Side-chain substitutions in a minibinder against pyrrolidone-carboxylate peptidase

A protein surface that mixes exposed aromatic rings with charged side chains poses a double problem. A binder has to cover the greasy patches while giving the neighboring charges partners to replace the water they lose. The site studied here, on pyrrolidone-carboxylate peptidase from Planctomycetota, was such a surface, and the binder was a helical protein of 68 residues.

Target sequence: MQRILIYGFGPYQQYTSNITEVLLRSMKLPRNVFKEVFEVRFSRRMFENKFETVRPDVILGLGQHPRARKLRIERRTYKRDHPAQARFVNLSLPHTSETTVAYDAGNYVCNYSMWVSTTWCLQNDARSGFLHIPKDYSTKRLEKYVRRIIESC

Starting binder sequence: MTEFEKLEKFFSRNMSDHFKELKKAIKKAAASDGEEADEIKQIFKNLGKDLKVIIESFFNQLEEILSQ

Modelled complex:
């Protein structure tokens, strides 16, 4: 049975929630699925310590997107200071009418986490994936989609 | 394993997943009665675009390794 780590982020400010934190705190998951809500920090050690502790076969990152209308399947990450250094994200998520594919997650913590997770997965024979979620997306539909990802692994 | 071999294996896992998604889309299209045609068309377009971009990225990354 594959070990799946799903991570999300807490709020950037104390007055806003993050849809990924809400989902992960409420979602009941099988024993092979591990979850983490990271602080919004540009810390490689923070991410890598969790990856090394869990040693997952699959890392699925979840991020809140301020402007998206559909679920965004993020397929590309780049190194912050060297944007010509890009990596593809090798976990293919389910394609539906509610999803689109995307190749620039923006130069913030989500892309940073994608670089760290994808690099770790490349070195450890694992799969990395990332989903950007509209800030006002239905939690019920989001949970259904995430369960579909887990079942397809 | 060399960096080349790690990248090749990483790409191979992507392609396995991609072909699984393509097979699901083909089965959906074969079973369709037309009502889902716009959704299926968009899925094919997204799969095609993704395949093109990921293959290009793979070969670019191979070239980066060669330049190290």
């Amino acid at each position: 049975m594959q070990r799946i780590l799903i991570y999300g982020f807490g709020p950037y400010q104390q007055y806003t929630s993050n849809i990924t934190e809400v989902l992960l705190r409420s979602m009941k998951l099988p024993r092979n699925v591990f979850k983490e809500v990271f602080e919004v920090r540009f810390s490689r050690r923070m991410f890598e310590n969790k990856f090394e502790t869990v040693r997952p076969d699959v890392i699925l990152g979840l991020g809140q997107h301020p402007r998206a209308r559909k679920l965004r399947i993020e397929r590309r990450t780049y190194k912050r200071d060297h944007p010509a250094q890009a990596r593809f994200v090798n976990l293919s998520l389910p394609h539906t009418s509610e999803t689109t594919v995307a190749y620039d997650a923006g130069n913030y913590v989500c892309n940073y986490s994608m670089w760290v997770s994808t690099t770790w997965c490349l070195q450890n024979d694992a799969r990395s994936g990332f989903l950007h979620i509209p800030k006002d997306y239905s939690t019920k539909r989001l949970e259904k989609y995430v369960r579909r990802i887990i079942e397809s692994c | 394993m060399t960096e080349f071999e790690k990248l090749e294996k990483f790409f191979s896992r992507n392609m396995s997943d991609h072909f699984k998604e393509l097979k699901k889309a083909i089965k959906k299209a074969a079973a369709s009665d037309g009502e889902e045609a716009d959704e299926i068309k968009q899925i094919f377009k997204n799969l095609g675009k993704d395949l093109k971009v990921i293959i290009e990225s793979f070969f670019n990354q191979l070239e980066e390794i060669l330049s190290q």

All structures were modeled, so every effect on binding described here is a prediction and not a measurement.

In the starting model, the binder's first helix laid Phe10 against the target's Phe88, Asn90, Thr118, Cys121 and Leu122, and formed salt bridges with the target's Asp125 and Arg127. The second helix ran past the target's Tyr103, Arg75, Phe88 and Arg87. Each variant was made from the best design so far, the incumbent, and compared with it. Substituted residues always belong to the binder.

The first variant changed Phe10 to Leu, and the predicted effect was positive. Of the many target residues the phenylalanine had touched, leucine kept only Leu122, and the backbone hydrogen bond to the target's Asn90 disappeared. The binder also shifted. Its Lys6 and Leu7 lost their contacts, while on the second helix Asn46 gained a backbone hydrogen bond to the target's Tyr103, Asp50 reached the target's Phe88, and Val53 reached the target's Arg76. The smaller side chain may have allowed the second helix to settle more favorably. This variant became the incumbent.

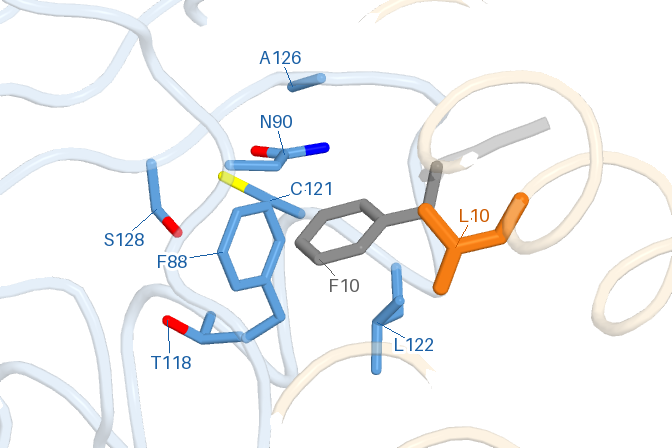
Phe10 to Leu near the target's Phe88, Asn90 and Leu122, with the old side chain gray, the new one orange and target residues blue. Only one of the repeated predictions is pictured each time, with dashes for its possible hydrogen bonds; some don't hold up in repeat predictions, and the text doesn't count them.

Changing Ser57 to Gly was predicted to diminish binding sharply. Serine had rested against the target's Arg87 from the second helix, and with glycine the model found no reliable placement for the binder. Glycine offers no side chain for packing and makes a helix more flexible, either of which could have contributed.

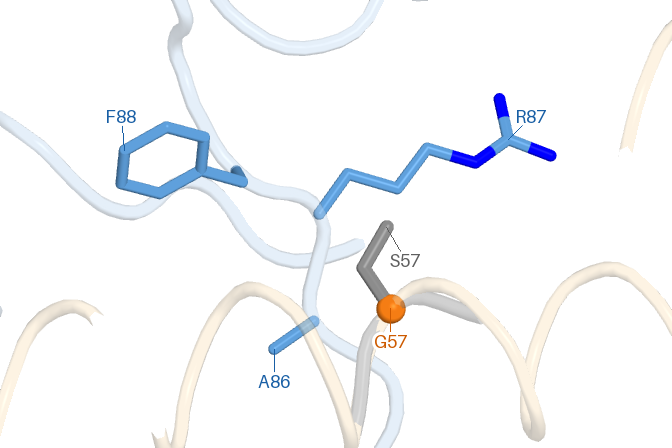
Ser57 to Gly, overlaid on the earlier pose beside the target's Ala86, Arg87 and Phe88.

A variant combining Asn14 to Lys with Glu56 to Asp was far inferior by the score. Asn14 had packed against the target's Phe88 and Glu56 against its Ala86, but the new complex was too uncertain to assign contacts. Lysine brought a long cation toward an arginine-rich surface, and aspartate shortened the reach of position 56. Their effects could not be separated.

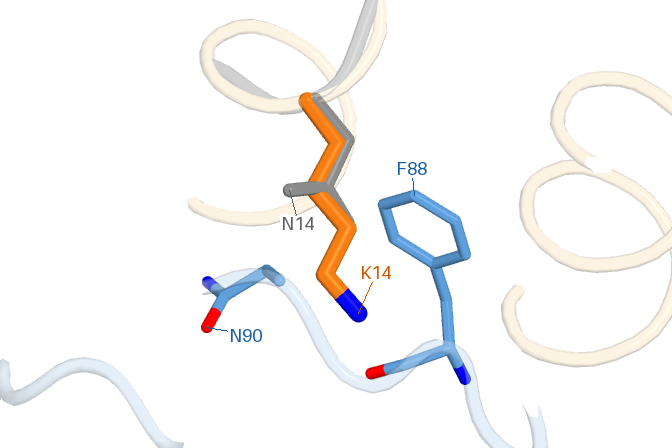
Asn14 to Lys, overlaid on the earlier pose near the target's Phe88 and Asn90.

With Ser57 changed to Tyr, the binder was much less likely to bind, by the model. No dependable arrangement emerged to replace the one in which serine met the target's Arg87. A large ring probably could not fit where the helix passed close to the target's strand. Together with the glycine result, this suggested a need for a small side chain.

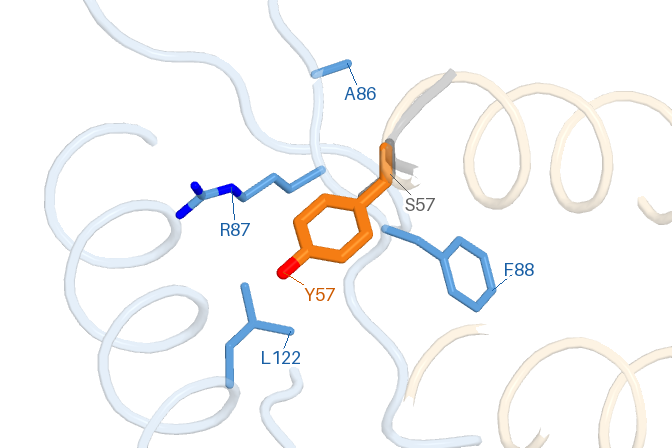
Ser57 to Tyr, overlaid on the earlier pose near the target's Arg87, Phe88 and Leu122.

Replacing Glu64 with Gly had a strongly negative predicted effect. The glutamate, near the end of the second helix, had formed a salt bridge with the target's Arg87. Glycine could not supply that pairing, and the binder's position became uncertain. The salt bridge may have been holding this end of the helix in place.

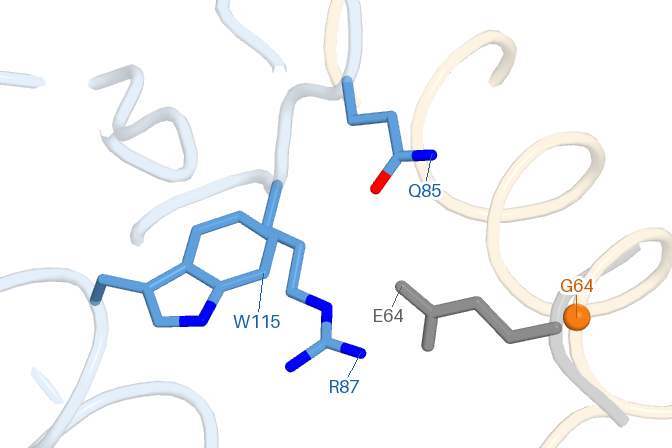
Glu64 to Gly, overlaid on the earlier pose near the target's Gln85, Arg87 and Trp115.

Asn46 to Met and Val53 to Tyr, made together, left predicted binding about the same. Methionine kept the packing against the target's Val101 and the backbone hydrogen bond to Tyr103, and also reached Arg75 and His95. Tyrosine touched the same target residues as valine had: Arg76, Phe88 and Tyr103. The binder shifted, gaining some first-helix contacts and losing others. The larger side chains were accommodated without a net benefit, so the incumbent stayed.

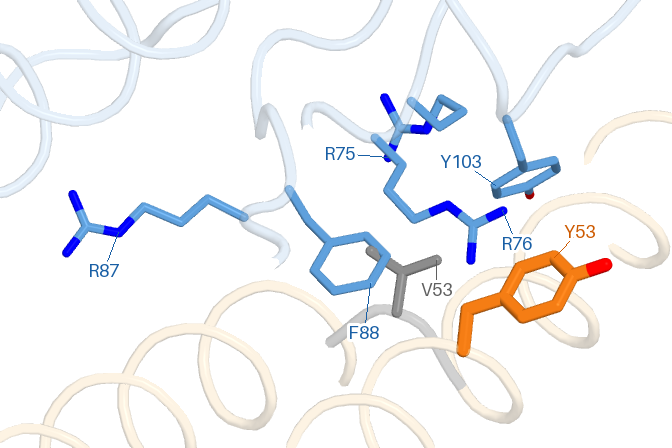
Val53 to Tyr among the target's Arg76, Phe88 and Tyr103.

The next variant carried Asp50 to Asn and Glu64 to Arg, and it was predicted to diminish binding greatly. Asp50 had bridged to the target's Arg75, packed against Phe88 and hydrogen-bonded to Tyr103. In a different pose, Asn50 instead bonded to the backbone of the target's Val101 and leaned on Tyr103. Arg64 found no stable partner, so the bridge to the target's Arg87 was also gone. Removing acids that faced arginines was the likely cost, though neither substitution was isolated.

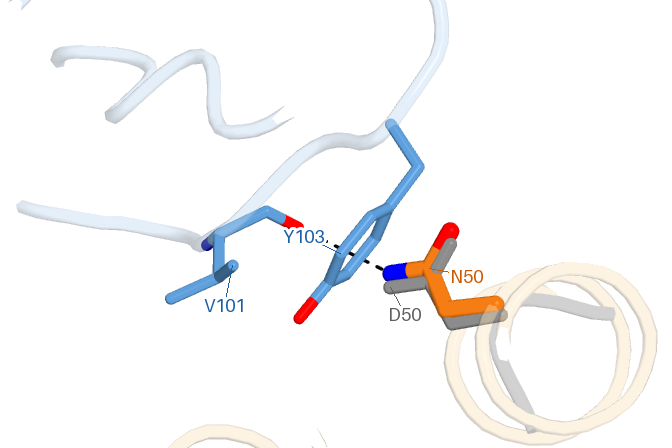
Asp50 to Asn near the target's Val101 and Tyr103, with the old binder overlaid on the new pose.

Arg13 to Leu made the design far less likely to bind, by the model. From the first helix, the arginine had formed a salt bridge with the target's Asp125 and packed against its Arg127 despite their like charges. The leucine variant could not be placed with confidence. Pairing with the aspartate apparently mattered more than any repulsion, and a hydrocarbon side chain could not provide it.

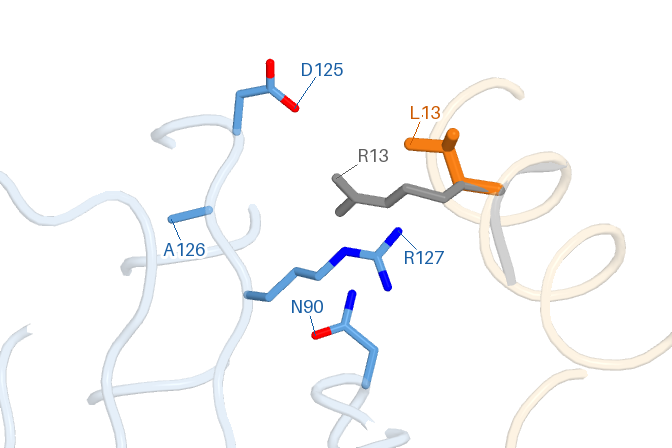
Arg13 to Leu, overlaid on the earlier pose near the target's Asp125 and Arg127.

For Val53 to Glu, the predicted effect was strongly negative. Valine had sat among the target's Arg76, Phe88 and Tyr103, and the glutamate variant gave no trustworthy complex. An acid might seem a good match for the arginine, but it probably also put a charge against the aromatic rings, away from water. Valine and tyrosine both offered an uncharged packing surface there.

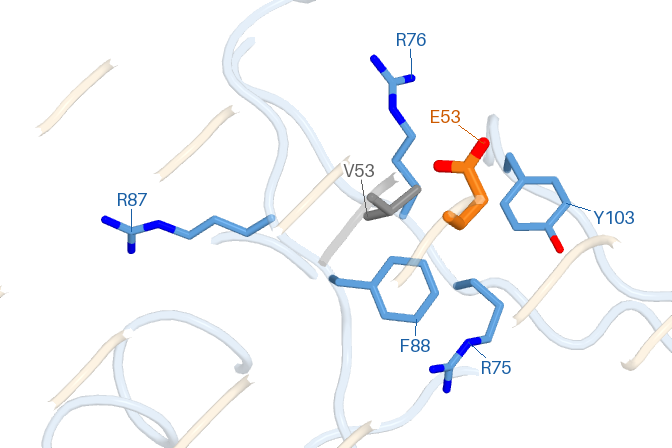
Val53 to Glu near the target's Arg76, Phe88 and Tyr103.

Pairing Ile54 to Glu with Glu64 to Asp produced a design far inferior by the score. Ile54 had covered part of the target's Phe88, and Glu64 had reached its Arg87. The model could no longer settle on a pose. Placing a charge against the ring and shortening the acid were both plausible causes.

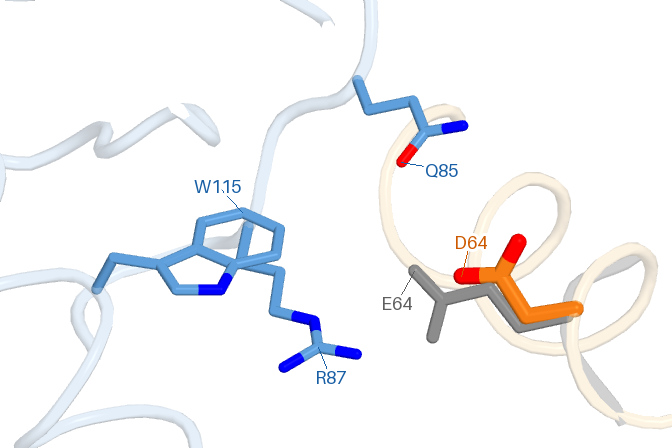
Glu64 to Asp, overlaid on the earlier pose near the target's Gln85, Arg87 and Trp115.

Lys49 to Phe had an essentially neutral predicted effect. Both side chains packed against the target's Tyr103. Lysine has a long hydrocarbon stem that can lie along a ring, so phenylalanine may simply have supplied an equivalent surface. The incumbent kept its lysine.

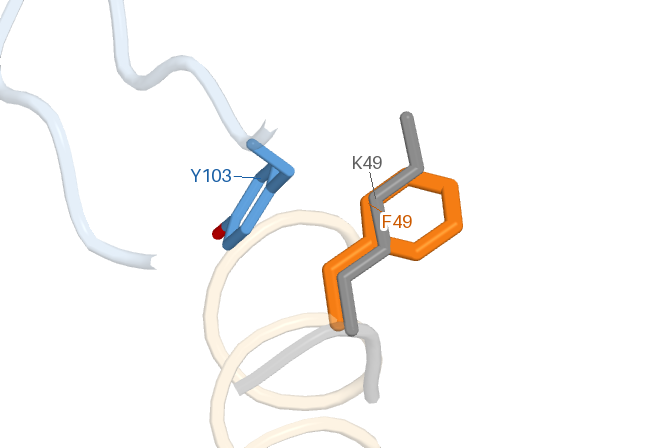
Lys49 to Phe beside the target's Tyr103.

Lys6 to Arg together with Glu64 to Arg was predicted to diminish binding severely. Lys6 had no lasting contact in the incumbent, whereas Glu64 paired with the target's Arg87. The variant lacked a reliable pose. Suspicion fell mainly on position 64, where attraction would have become repulsion, although a contribution from position 6 could not be excluded.

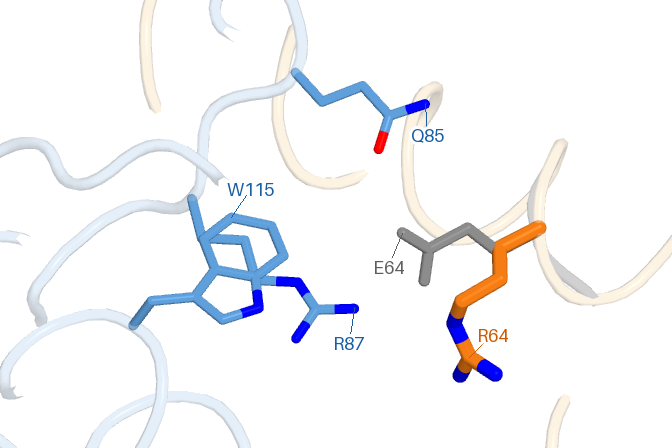
Glu64 to Arg, overlaid on the earlier pose near the target's Gln85, Arg87 and Trp115.

Glu64 to Asp was then made alone, and the result was much less likely to bind, by the model. Aspartate preserved the charge that had paired with the target's Arg87, yet the binder's placement again became uncertain. Being one methylene shorter, it may have failed to reach the arginine, and it also favors helices less. This substitution could by itself account for the earlier loss with Ile54 to Glu, leaving the effect at position 54 unresolved.

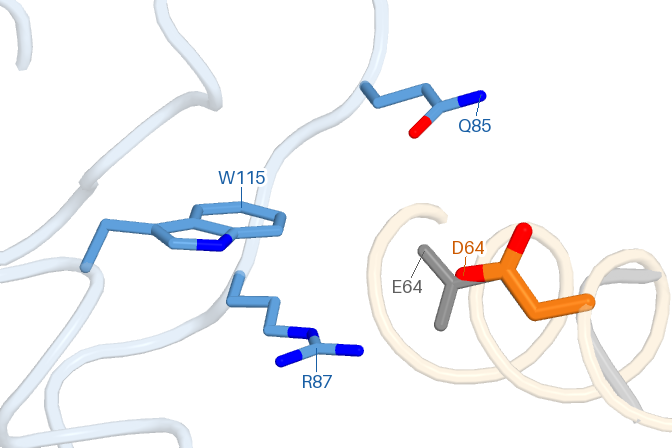
Glu64 to Asp, overlaid on the earlier pose beside the target's Arg87, with Gln85 and Trp115 nearby.

Leu10 to His with Asn46 to Met was about level with the incumbent by the score. Histidine touched the target's Leu122, as leucine had. Methionine retained the contacts with the target's Val101 and Tyr103 and added His95, while the binder's Gln61 gained packing against Leu122. As before, the extra reach of methionine came with no overall gain, and neither substitution was carried forward.

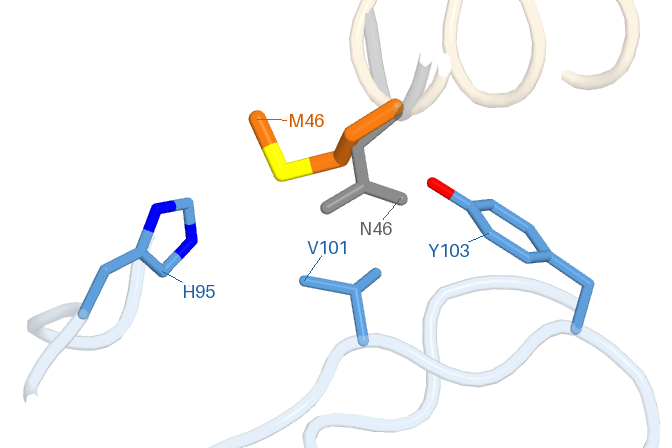
Asn46 to Met near the target's His95, Val101 and Tyr103.

The predicted effect of Lys9 to Gln plus Asp17 to Ser was strongly negative. Lys9 had formed a salt bridge with the target's Asp125, and Asp17 with its Arg127. With both charges neutralized, no convincing complex was found. The first helix seemed to rely on complementary charges, though the share of each residue remained unknown.

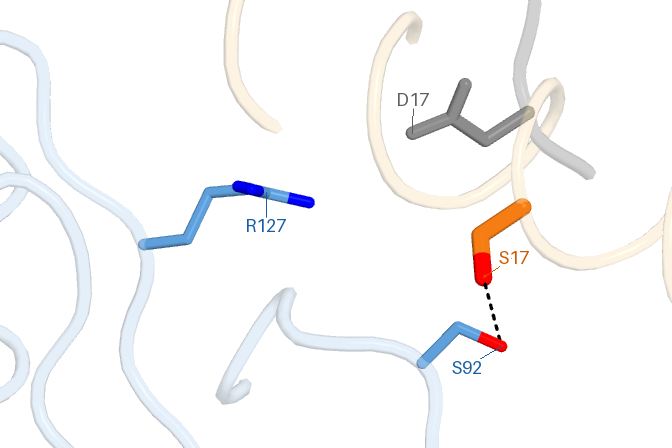
Asp17 to Ser near the target's Ser92 and Arg127.

Glu21 to Lys combined with Asn46 to Asp was predicted to boost binding. Glu21 had made no persistent contact, whereas lysine hydrogen-bonded to the target's Ser92, although it also lay near the like charge of Arg75. Asp46 kept asparagine's packing against the target's Val101 and its backbone hydrogen bond to Tyr103. The new bond to Ser92 may have helped, as might an added acid facing a generally basic site, but neither substitution could be credited alone. Both entered the new incumbent.

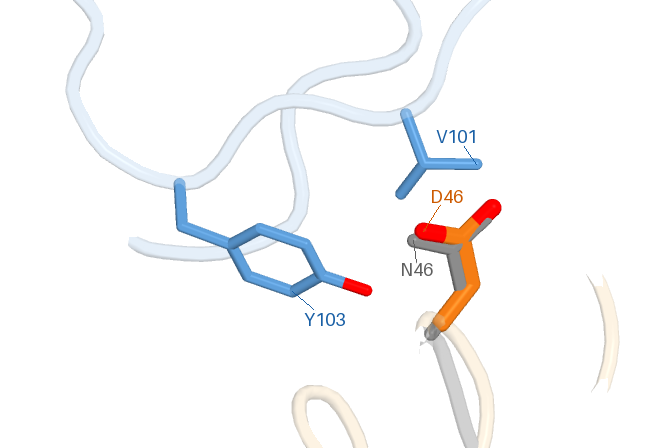
Asn46 to Asp beside the target's Val101 and Tyr103.

Against this incumbent, Arg13 to Lys with Gln61 to Ile was far inferior by the score. Arg13 had paired with the target's Asp125 and lain against Arg127, while Gln61 only grazed the target's Arg87 and Leu122. The variant had no well-defined pose. Lysine kept the charge but lacked arginine's flat, multiply hydrogen-bonding tip, which may have mattered. The branched isoleucine could also have interfered.

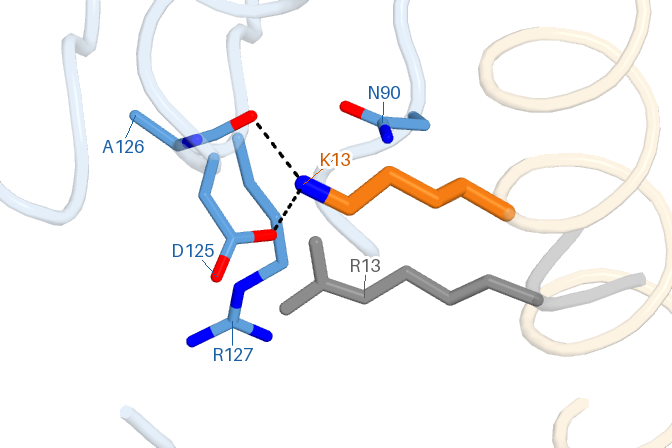
Arg13 to Lys near the target's Asn90, Asp125 and Arg127.

Changing Arg13 to Tyr and Ile54 to Asn was predicted to diminish binding steeply. The pair removed the charge facing the target's Asp125 and put a polar amide where isoleucine had packed against the target's Phe88. The model could not position the binder reliably. Either change might have been responsible, although every variant lacking Arg13 had fared poorly.

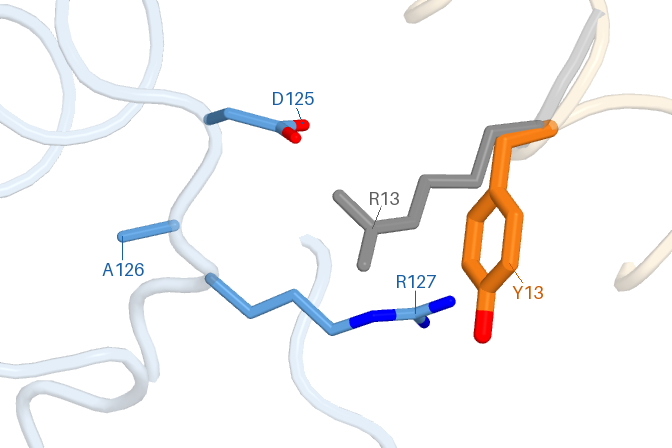
Arg13 to Tyr, overlaid on the earlier pose near the target's Asp125, Ala126 and Arg127.

With Lys49 to Arg and Ser57 to Ala, the design was about as likely to bind as the incumbent, by the model. Arginine kept the packing against the target's Tyr103 and added a hydrogen bond to the backbone of Val101. In this incumbent, Ser57 packed against the target's Arg87 and Phe88 and hydrogen-bonded to the Phe88 backbone, but alanine retained only the Arg87 contact. The gain and loss may have canceled, or small size may have mattered more than the hydroxyl at position 57. The incumbent was retained.

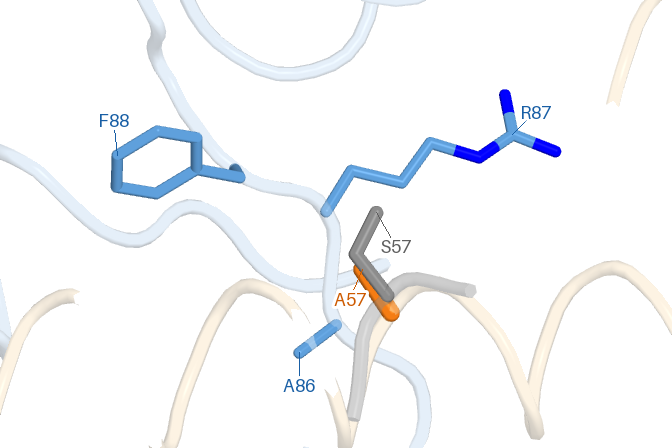
Ser57 to Ala beside the target's Ala86, Arg87 and Phe88.

The best design overall therefore carried Phe10 to Leu, Glu21 to Lys and Asn46 to Asp. It was far superior to the starting binder by the score, and its interface was predicted with confidence.

Final binder sequence: MTEFEKLEKLFSRNMSDHFKKLKKAIKKAAASDGEEADEIKQIFKDLGKDLKVIIESFFNQLEEILSQ

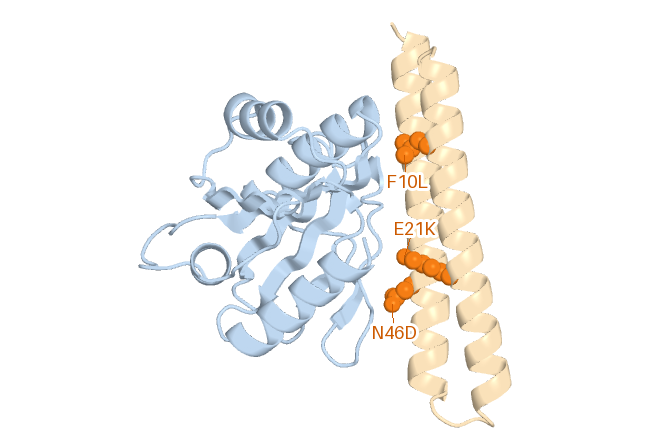
The final complex, with the target pale blue, the binder pale orange and the side chains that differ from the start shown as orange spheres.

The predictions favored a binder that covered the target's Phe88 and Tyr103 and matched the charges around them. On the second helix, that meant uncharged packing side chains at Val53 and Ile54, a small serine or perhaps alanine at position 57, and acids facing the target's arginines: Asp50 to Arg75, Glu56 to Arg76 and Glu64 to Arg87. On the first helix, it meant leucine in preference to phenylalanine at position 10 against the target's Leu122, Arg13 paired with Asp125, Asp17 paired with Arg127, and Asn14 against Phe88 and Asn90. Lys21 and Asp46 were favored as a pair, while position 49 accepted several side chains able to lie against the target's Tyr103.

The clearest things to avoid, by the model, were shortening or removing Glu64, making position 13 aliphatic, putting an acid at position 53, and using glycine or a bulky ring at position 57. The preferences at positions 14, 17, 50, 54 and 56 were less certain because they rested on modeled contacts and paired substitutions. Across the site, the predictions rewarded suitable size, charge and reach more consistently than additional contacts.